# Fitting a nanobody to an acidic face of cytochrome b

How does a protein grip a surface where acidic side chains lie among hydrophobic ones? Carboxylates need water or polar partners, while greasy groups favor burial, and a binder must accommodate both. This site on cytochrome b from the Rhizobium/Agrobacterium group (the sequence may be a single domain) poses that problem to a nanobody.

Target: METVVYGFQISPDFDDEFVFAATQERCQEECVQHRNDILTSSDQYGAHNPLGAMAIYRFTLKSLSTNELLTVLNDEHLDLLKNAVVERKLVAVVAE

Starting nanobody: EVQLVESGGGLVQPGGSLRLSCAASGSISIIRIMAWYRQAPGKGRELVAGISRRGRIKYADSVKGRFTISRDNAKNTLYLQMNSLRPEDTAVYYCAFYVLPAESRPLKVYWGQGTLVTVSS

The predicted pose of the binder on its target:
């Protein structure tokens, strides 16, 4: 049985760091809030230095065996994306 | 809070080398991304190089093979070794850290003040 989660890019320049949510709607809401936090906490962005668009992906994860799950739980550095993702599909882009 | 300080900029001749440093201070929990950006006069800011928490390194095509990004996690310091410098590398260089504070929200992006690199005869 496969599990679906949604992740948004935390930076428009990197495609391997995400914040995840259970639904696309929640993921988009969190991405919008994250973008707002960036824009209001820094004067580094504006018309000449726009904050780039951030992608939202649908991730399909394989079921993990008990051993795989134990490895993920016990090894903070083990990357769940590397070990469990069978599909990553672009489903939205947040630019504003 | 986290404060980032860049150093190592300066004037150098074409073909020369510089090493930039970005030292972080303050209460730092999880750093998700460490990156160098640059902005030349009249241009937008562009990514130069970055390291994600997951260990992937990315370079802009224009610097690949000439610049090397590295980090010292014990010192929370990011480095950029710049070799074979060209006049088009002239810019203000900024470091940026994407940090998850002890409480997970909001994720914050910290920027340094910038350090000027000038490549000119």
């Amino acid at each position: 049985m496969e599990t679906v989660v949604y992740g948004f890019q935390i930076s428009p320049d990197f495609d391997d760091e995400f914040v995840f949510a259970a639904t696309q709607e929640r993921c988009q809401e969190e991405c919008v809030q994250h973008r707002n936090d960036i824009l209001t906490s820094s004067d580094q962005y504006g018309a000449h230095n726009p904050l780039g668009a951030m992608a939202i992906y649908r991730f399909t994860l394989k079921s993990l065996s008990t051993n795989e799950l134990l490895t993920v739980l016990n090894d903070e550095h083990l990357d769940l994306l590397k070990n469990a993702v069978v599909e990553r599909k672009l489903v939205a882009v947040v630019a504003e | 809070e986290v404060q980032l300080v860049e150093s190592g900029g300066g004037l150098v001749q074409p073909g020369g080398s510089l090493r930039l440093s970005c030292a972080a201070s303050g209460s730092i929990s999880i750093i998700r991304i460490m990156a160098w950006y640059r902005q030349a006069p009249g241009k937008g800011r562009e990514l130069v190089a970055g390291i994600s928490r997951r260990g992937r390194i990315k370079y802009a095509d224009s610097v690949k093979g000439r610049f090397t990004i590295s980090r010292d996690n014990a010192k929370n310091t990011l480095y950029l070794q710049m070799n074979s410098l060209r006049p088009e590398d002239t810019a203000v260089y900024y470091c940026a850290f994407y940090v998850l504070p002890a409480e997970s929200r909001p994720l914050k992006v910290y920027w340094g003040q910038g350090t000027l690199v000038t490549v000119s005869s």

All structures and binding outcomes here come from computation, not experiment. Numbering is sequential along each chain. Each variant makes its swaps in the nanobody and is compared with the current lead, initially the starting design.

## 1. Ile33Phe/Arg56Ala

Q: In CDR1, Ile33 rests against target Ile10, Phe14 and Glu17; in CDR2, Arg56 lies against target Asp16. What do a ring and a methyl group do here?

A: The pair is predicted to impair binding. Ala56 still meets Asp16, but Phe33 trades Ile10 and Glu17 for target Ser11. The ring may fit poorly, though neither swap is isolated.

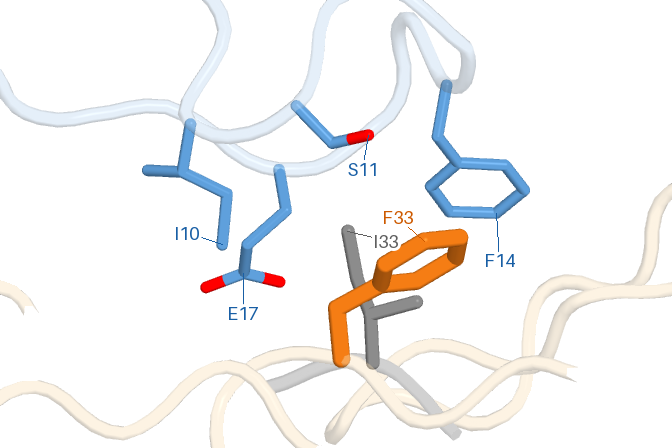
Ile33Phe near target Ile10, Ser11, Phe14 and Glu17, with the old side chain gray, the new orange and the target blue. These views use one predicted model apiece and draw its polar contacts as dashes; the discussion ignores those that don't recur across predictions.

## 2. Arg56Ile/Leu100Gln

Q: Arg56 touches target Asp16, while Leu100 in CDR3 has no lasting partner. How do these swaps fare?

A: Predicted binding is improved, making this the current lead. Ile56 still touches Asp16 and Gln100 stays free, so the contacts leave the gain unexplained.

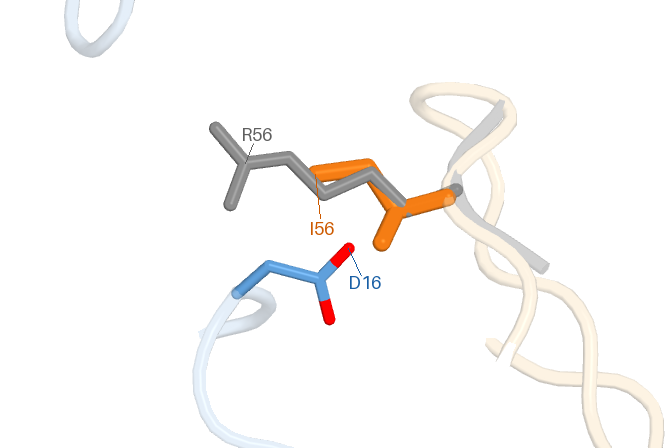
Arg56Ile beside target Asp16.

## 3. Arg54Gly/Ile56Val

Q: CDR2's Arg54 forms salt bridges with target Glu17 and Asp79 and hydrogen-bonds to the Asp16 backbone; Ile56 touches Asp16. What if both shrink?

A: Predicted binding is unchanged, and the lead stays. Val56 keeps its contact, while Gly54 only grazes Glu17. Perhaps water largely replaces the lost bridges.

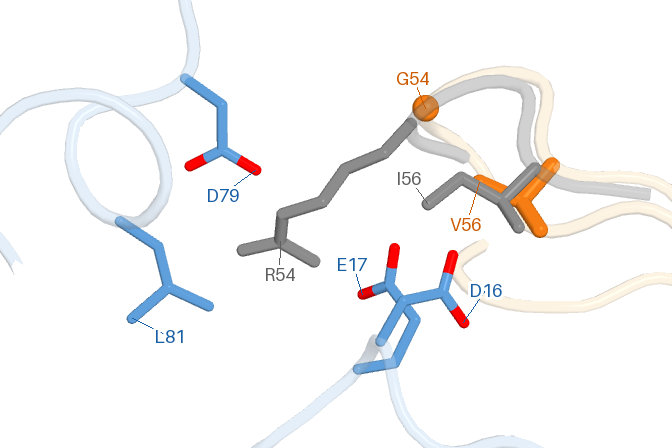
Arg54Gly/Ile56Val with target Asp16, Glu17, Asp79 and Leu81.

## 4. Leu107Phe

Q: CDR3's Leu107 sits against target Ile10 and helical His34. What does a ring change?

A: Predicted binding is essentially unchanged. Phe107 adds target Val19, but binder Gln39 and Arg45 lose hydrogen bonds, possibly offsetting it. Leucine stays.

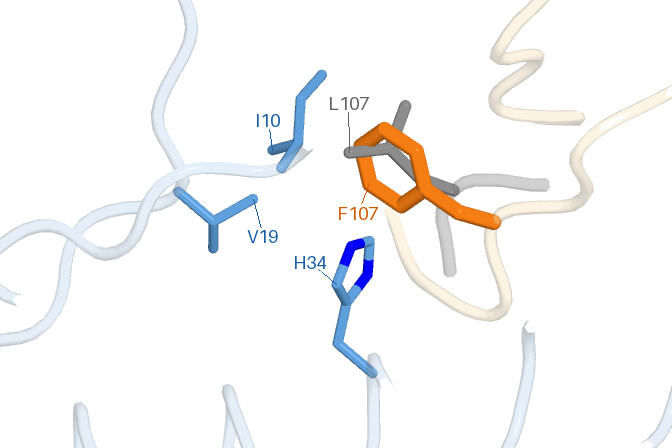
Leu107Phe among target Ile10, Val19 and His34.

## 5. Arg54Gly

Q: What happens when Arg54 alone is removed, with its bridges to target Glu17 and Asp79?

A: Predicted binding holds steady, as does the lead. Gly54 hardly reaches Glu17, suggesting that those bridges contribute little overall.

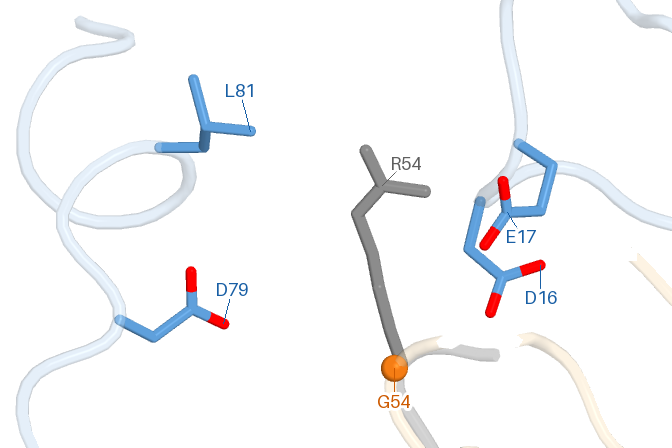
Arg54Gly with target Asp16, Glu17 and Asp79.

## 6. Arg54Gly/Tyr98Trp

Q: CDR3's Tyr98 contacts target Ile10 and hydrogen-bonds to Ser11. How does tryptophan fare there, with Arg54's bridges also removed?

A: Predicted binding is again unchanged, and neither swap is kept. Trp98 covers both residues and bonds to the Ile10 backbone, apparently doing a similar job.

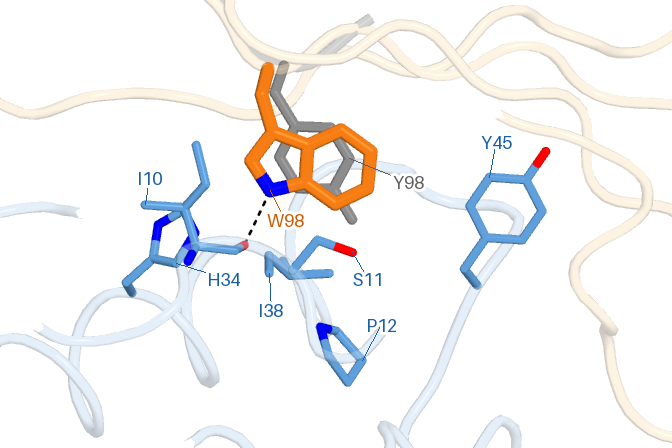
Tyr98Trp near target Ile10, Ser11 and Pro12.

## 7. Ile33Val/Tyr98Lys

Q: Ile33 and Tyr98 both touch target Ile10. What follows from shortening one and charging the other?

A: The variant is predicted to bind far worse, and no reliable complex emerges. Lysine may be ill suited to this greasy spot, but either swap could be responsible.

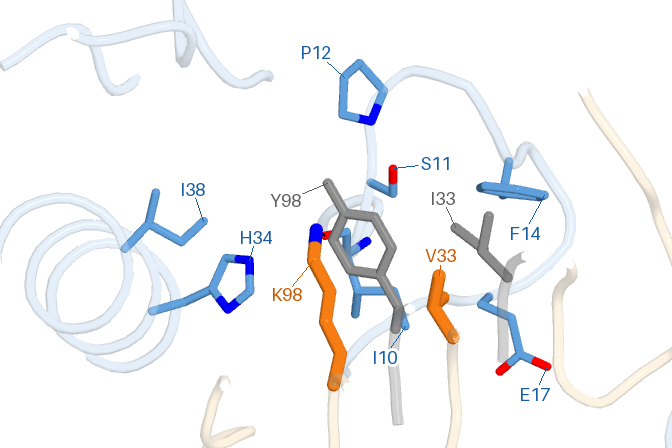
Ile33Val/Tyr98Lys around target Ile10, Ser11 and Phe14.

## 8. Ile33Ala/Leu107Thr

Q: Ile33 spans target Ile10, Phe14 and Glu17, and Leu107 meets Ile10 and His34. How do smaller residues fare?

A: Predicted binding is reduced. Ala33 retains only Phe14, while Thr107 touches Ile10 and bonds to His34 through its own backbone. Thinner hydrophobic packing is a plausible cause.

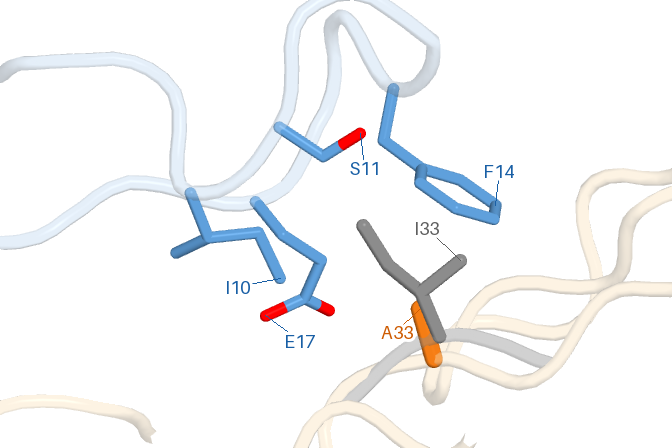
Ile33Ala with target Ile10, Phe14 and Glu17.

## 9. Gly50Tyr

Q: CDR2's Gly50 only brushes target Phe14. What does tyrosine do there?

A: It is predicted to impair binding. Tyr50 meets Phe14 and hydrogen-bonds to target Asp16, but binder Arg32 and Ile33 leave Ile10. The added bulk probably displaces existing packing.

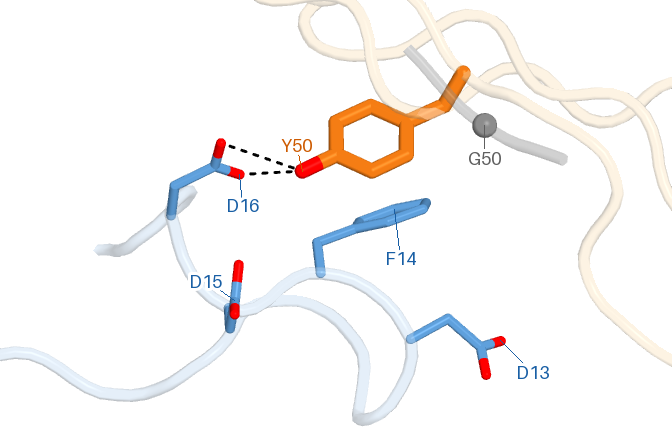
Gly50Tyr beside target Phe14 and Asp16.

## 10. Ser52Lys/Lys58Phe

Q: In CDR2, Ser52 hydrogen-bonds to target Asp16 and touches Glu17, while Lys58 bonds to the Asp13 backbone. What if the charge moves?

A: Predicted binding is sharply reduced. Lys52 bridges to Asp16, but Phe58 finds no steady partner, and binder Arg53 and Arg54 lose hydrogen bonds. Crowding, the missing Lys58 bond or both may be responsible.

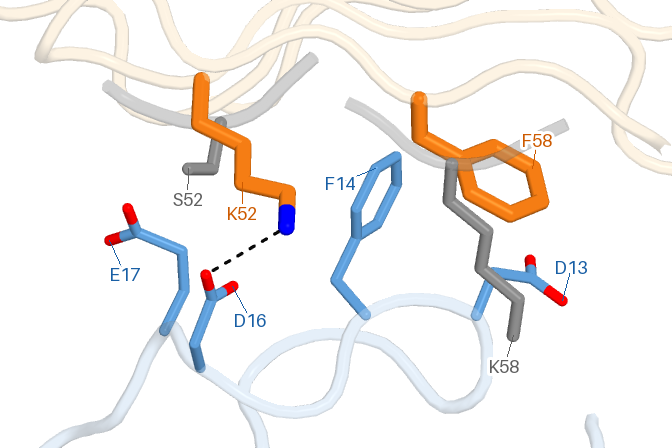
Ser52Lys/Lys58Phe with target Asp13, Phe14, Asp16 and Glu17.

## 11. Ser52Tyr/Tyr98Ile

Q: Ser52 bonds to target Asp16, and Tyr98 to Ser11. How do these replacements compare?

A: They are predicted to impair binding. Tyr52 covers target Phe14, Asp16 and Glu17 and bonds to the Asp15 backbone; Ile98 keeps only Ile10. Binder Arg53 again loses its Glu17 bond, hinting that bulk at 52 shifts CDR2.

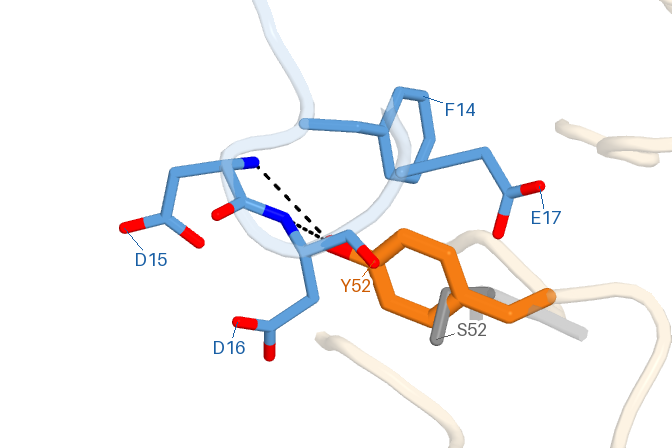
Ser52Tyr near target Phe14, Asp15, Asp16 and Glu17.

## 12. Arg53Lys/Lys58Arg

Q: Arg53's backbone bonds to target Glu17, and Lys58 bonds to the Asp13 backbone. What if these CDR2 residues trade identities?

A: Predicted binding is unchanged, so the lead stands. Both bonds survive, presumably because one uses the binder's main chain and either basic side chain can supply the other.

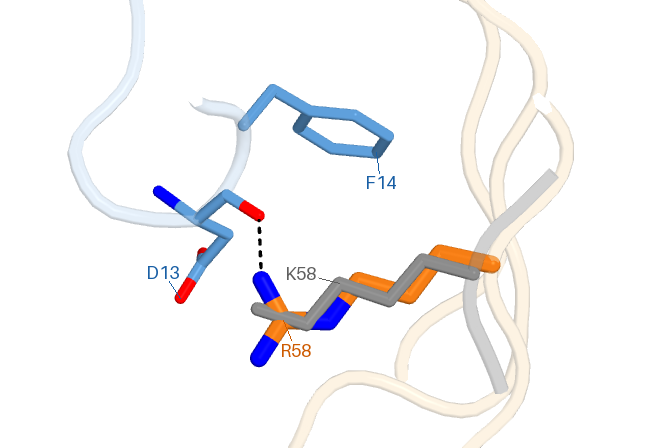
Lys58Arg beside target Asp13 and Phe14.

## 13. Leu107Val

Q: Leu107 contacts target Ile10 and His34. What does losing a carbon do?

A: It is predicted to improve binding, and this variant becomes the current lead. Val107 keeps both partners. Its compact shape may seat the loop better, with its backbone hydrogen-bonding to His34.

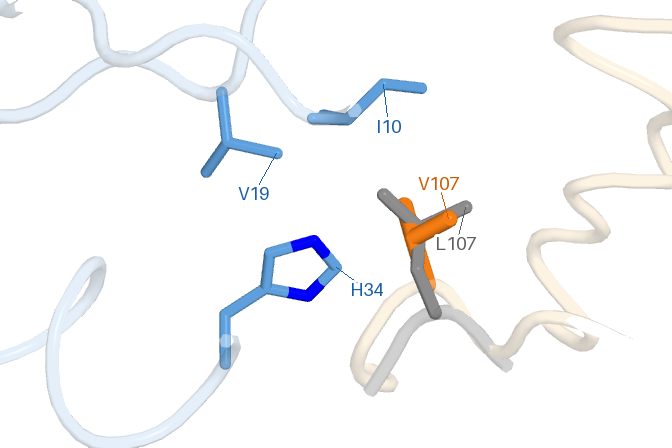
Leu107Val among target Ile10, Val19 and His34.

## 14. Ile33Phe

Q: Ile33 still touches target Ile10, Phe14 and Glu17. How does phenylalanine fare alone?

A: It is predicted to bind far worse. Phe33 meets Ser11 and Phe14, while binder Ser52 and Arg53 lose bonds to Asp16 and Glu17. The ring seems to disturb neighboring CDR2.

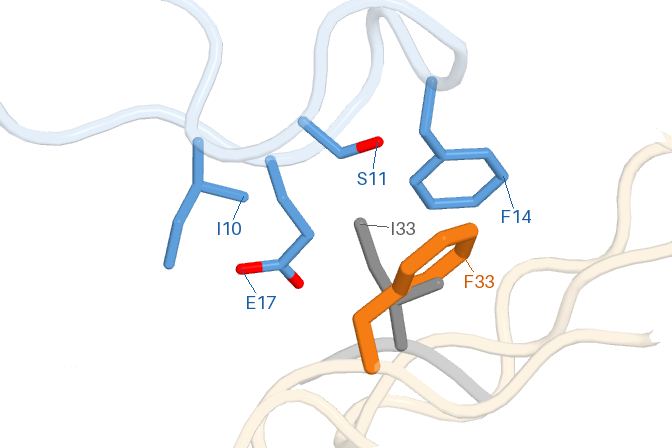
Ile33Phe with target Ile10, Ser11, Phe14 and Glu17.

## 15. Gly50Trp/Val109Tyr

Q: Gly50 skims target Phe14, and CDR3's Val109 rests on helical Ile38. What do aromatics do at both positions?

A: Predicted binding is greatly reduced, with no trustworthy arrangement of the complex. Crowding is plausible, though its source is unresolved.

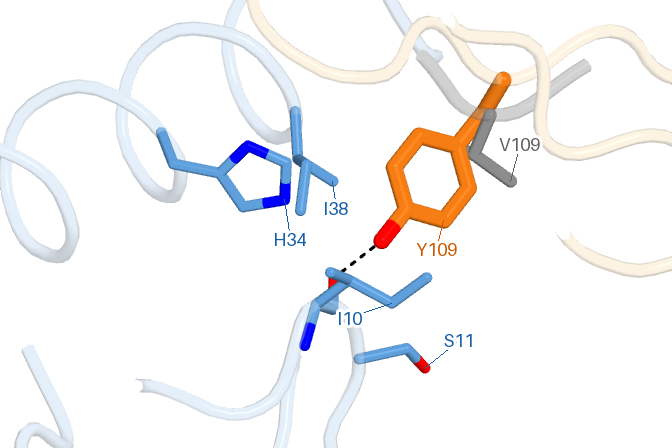
Val109Tyr near target Ile10, His34 and Ile38.

## 16. Pro106Arg/Lys108Phe

Q: In CDR3, Pro106 scarcely reaches target Asp37, and Lys108 has no stable contact. What changes?

A: The pair is predicted to improve binding and becomes the current lead. Arg106 forms a salt bridge with Asp37, and Phe108 lies against it. Binder Arg105 also engages target Glu30 and the Phe20 backbone, so the loop probably grips the helix better.

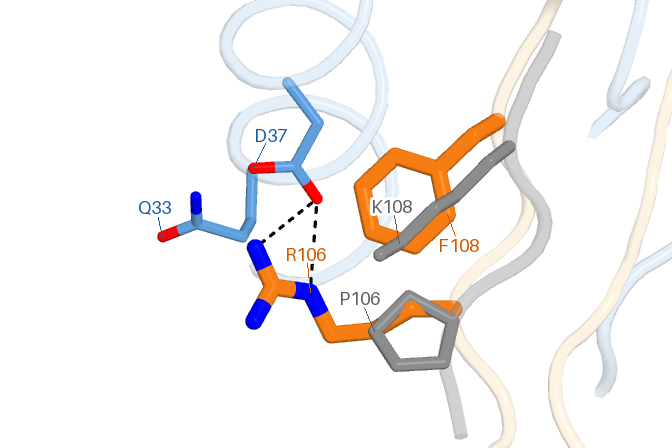
Pro106Arg/Lys108Phe with target Gln33 and Asp37.

## 17. Val107Met/Phe108Ile

Q: Val107 touches target Ile10 and bonds to His34; Phe108 rests on Asp37. How do other hydrophobic residues compare?

A: The variant is predicted to bind much worse. Met107 keeps its packing but loses the backbone bond, and Ile108 merely grazes target Ser41. Framework Gln39 and Arg45 also lose hydrogen bonds, suggesting that the binder shifts.

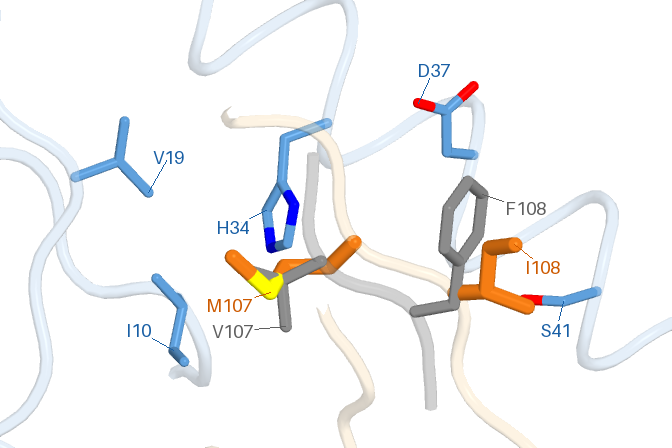
Val107Met/Phe108Ile near target Ile10, His34, Asp37 and Ser41.

## 18. Gly50Lys/Arg53Gly

Q: Gly50 lies near target Phe14, and Arg53's backbone bonds to Glu17. What does relocating the positive charge do?

A: Predicted binding is reduced. Lys50 bridges to target Asp16 and Glu17, but Gly53 disengages and binder Arg32 loses Ile10 and its Glu17 bridge. The new pairings may come at the expense of established ones.

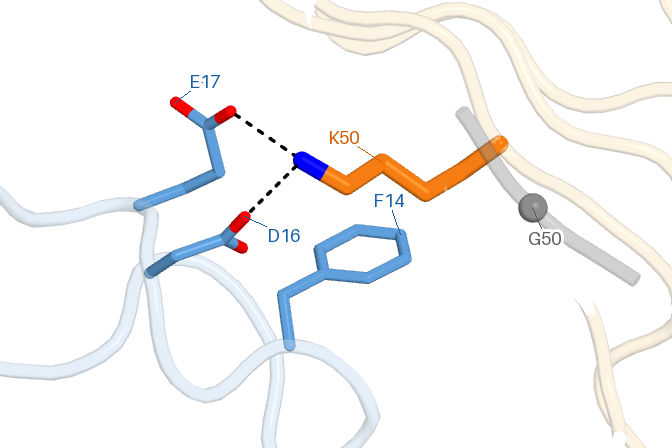
Gly50Lys with target Phe14, Asp16 and Glu17.

## 19. Ile51Val/Phe108Gly

Q: CDR2's Ile51 hardly meets target Phe14, while Phe108 lies against Asp37. What if both are trimmed?

A: Predicted binding is unchanged, and the lead stays. Val51 remains marginal, Gly108 loses contact, and binder Arg106 gains target Gln33. The ring appears dispensable, hinting that Arg106 mattered more in variant 16.

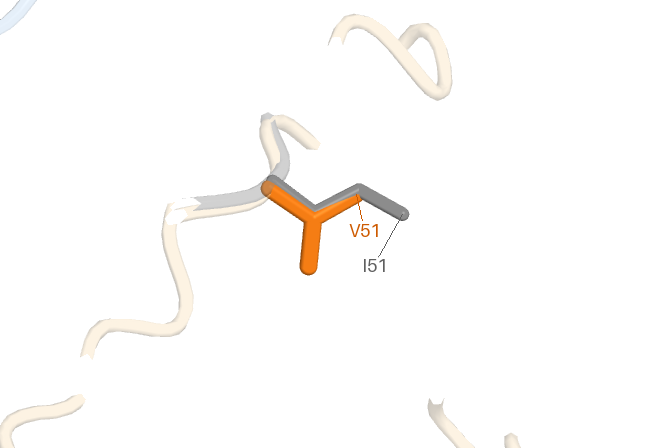
Ile51Val, with no target residue close enough to draw.

## What this target wants

Variant 16 is the best overall. It carries Arg56Ile, Leu100Gln, Pro106Arg, Leu107Val and Lys108Phe, and is predicted to bind far better than the starting design.

Final nanobody: EVQLVESGGGLVQPGGSLRLSCAASGSISIIRIMAWYRQAPGKGRELVAGISRRGIIKYADSVKGRFTISRDNAKNTLYLQMNSLRPEDTAVYYCAFYVQPAESRRVFVYWGQGTLVTVSS

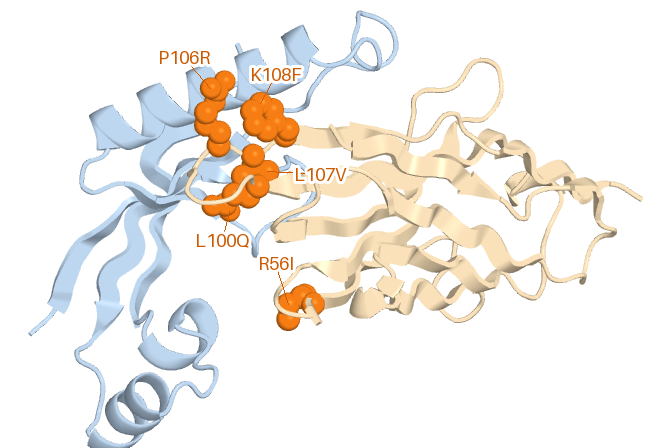
The final complex, with the target pale blue, the binder pale orange and changed side chains as orange spheres.

The predictions favor closely fitted hydrophobic cover for target Ile10 and Phe14: isoleucine at binder position 33, valine at 107, and an aromatic hydrogen-bond donor at 98. Binder Val109 covers target Ile38, while framework Tyr37, Gln39, Arg45 and Trp111 meet target Asp13, Gln44, Tyr45 and Asn49, though these framework residues are never swapped.

Against the acidic loop, the predictions favor small residues at binder positions 50 and 52 and a basic one at 58, with Arg32 paired to target Glu17. Along the helix, they favor binder Arg105 and Arg106 facing Glu30 and Asp37. Positions 54 and 108 appear able to do without a side chain.

The modelled results argue against a ring at 33, bulk at 50 or 52, and any new salt bridge that displaces existing packing.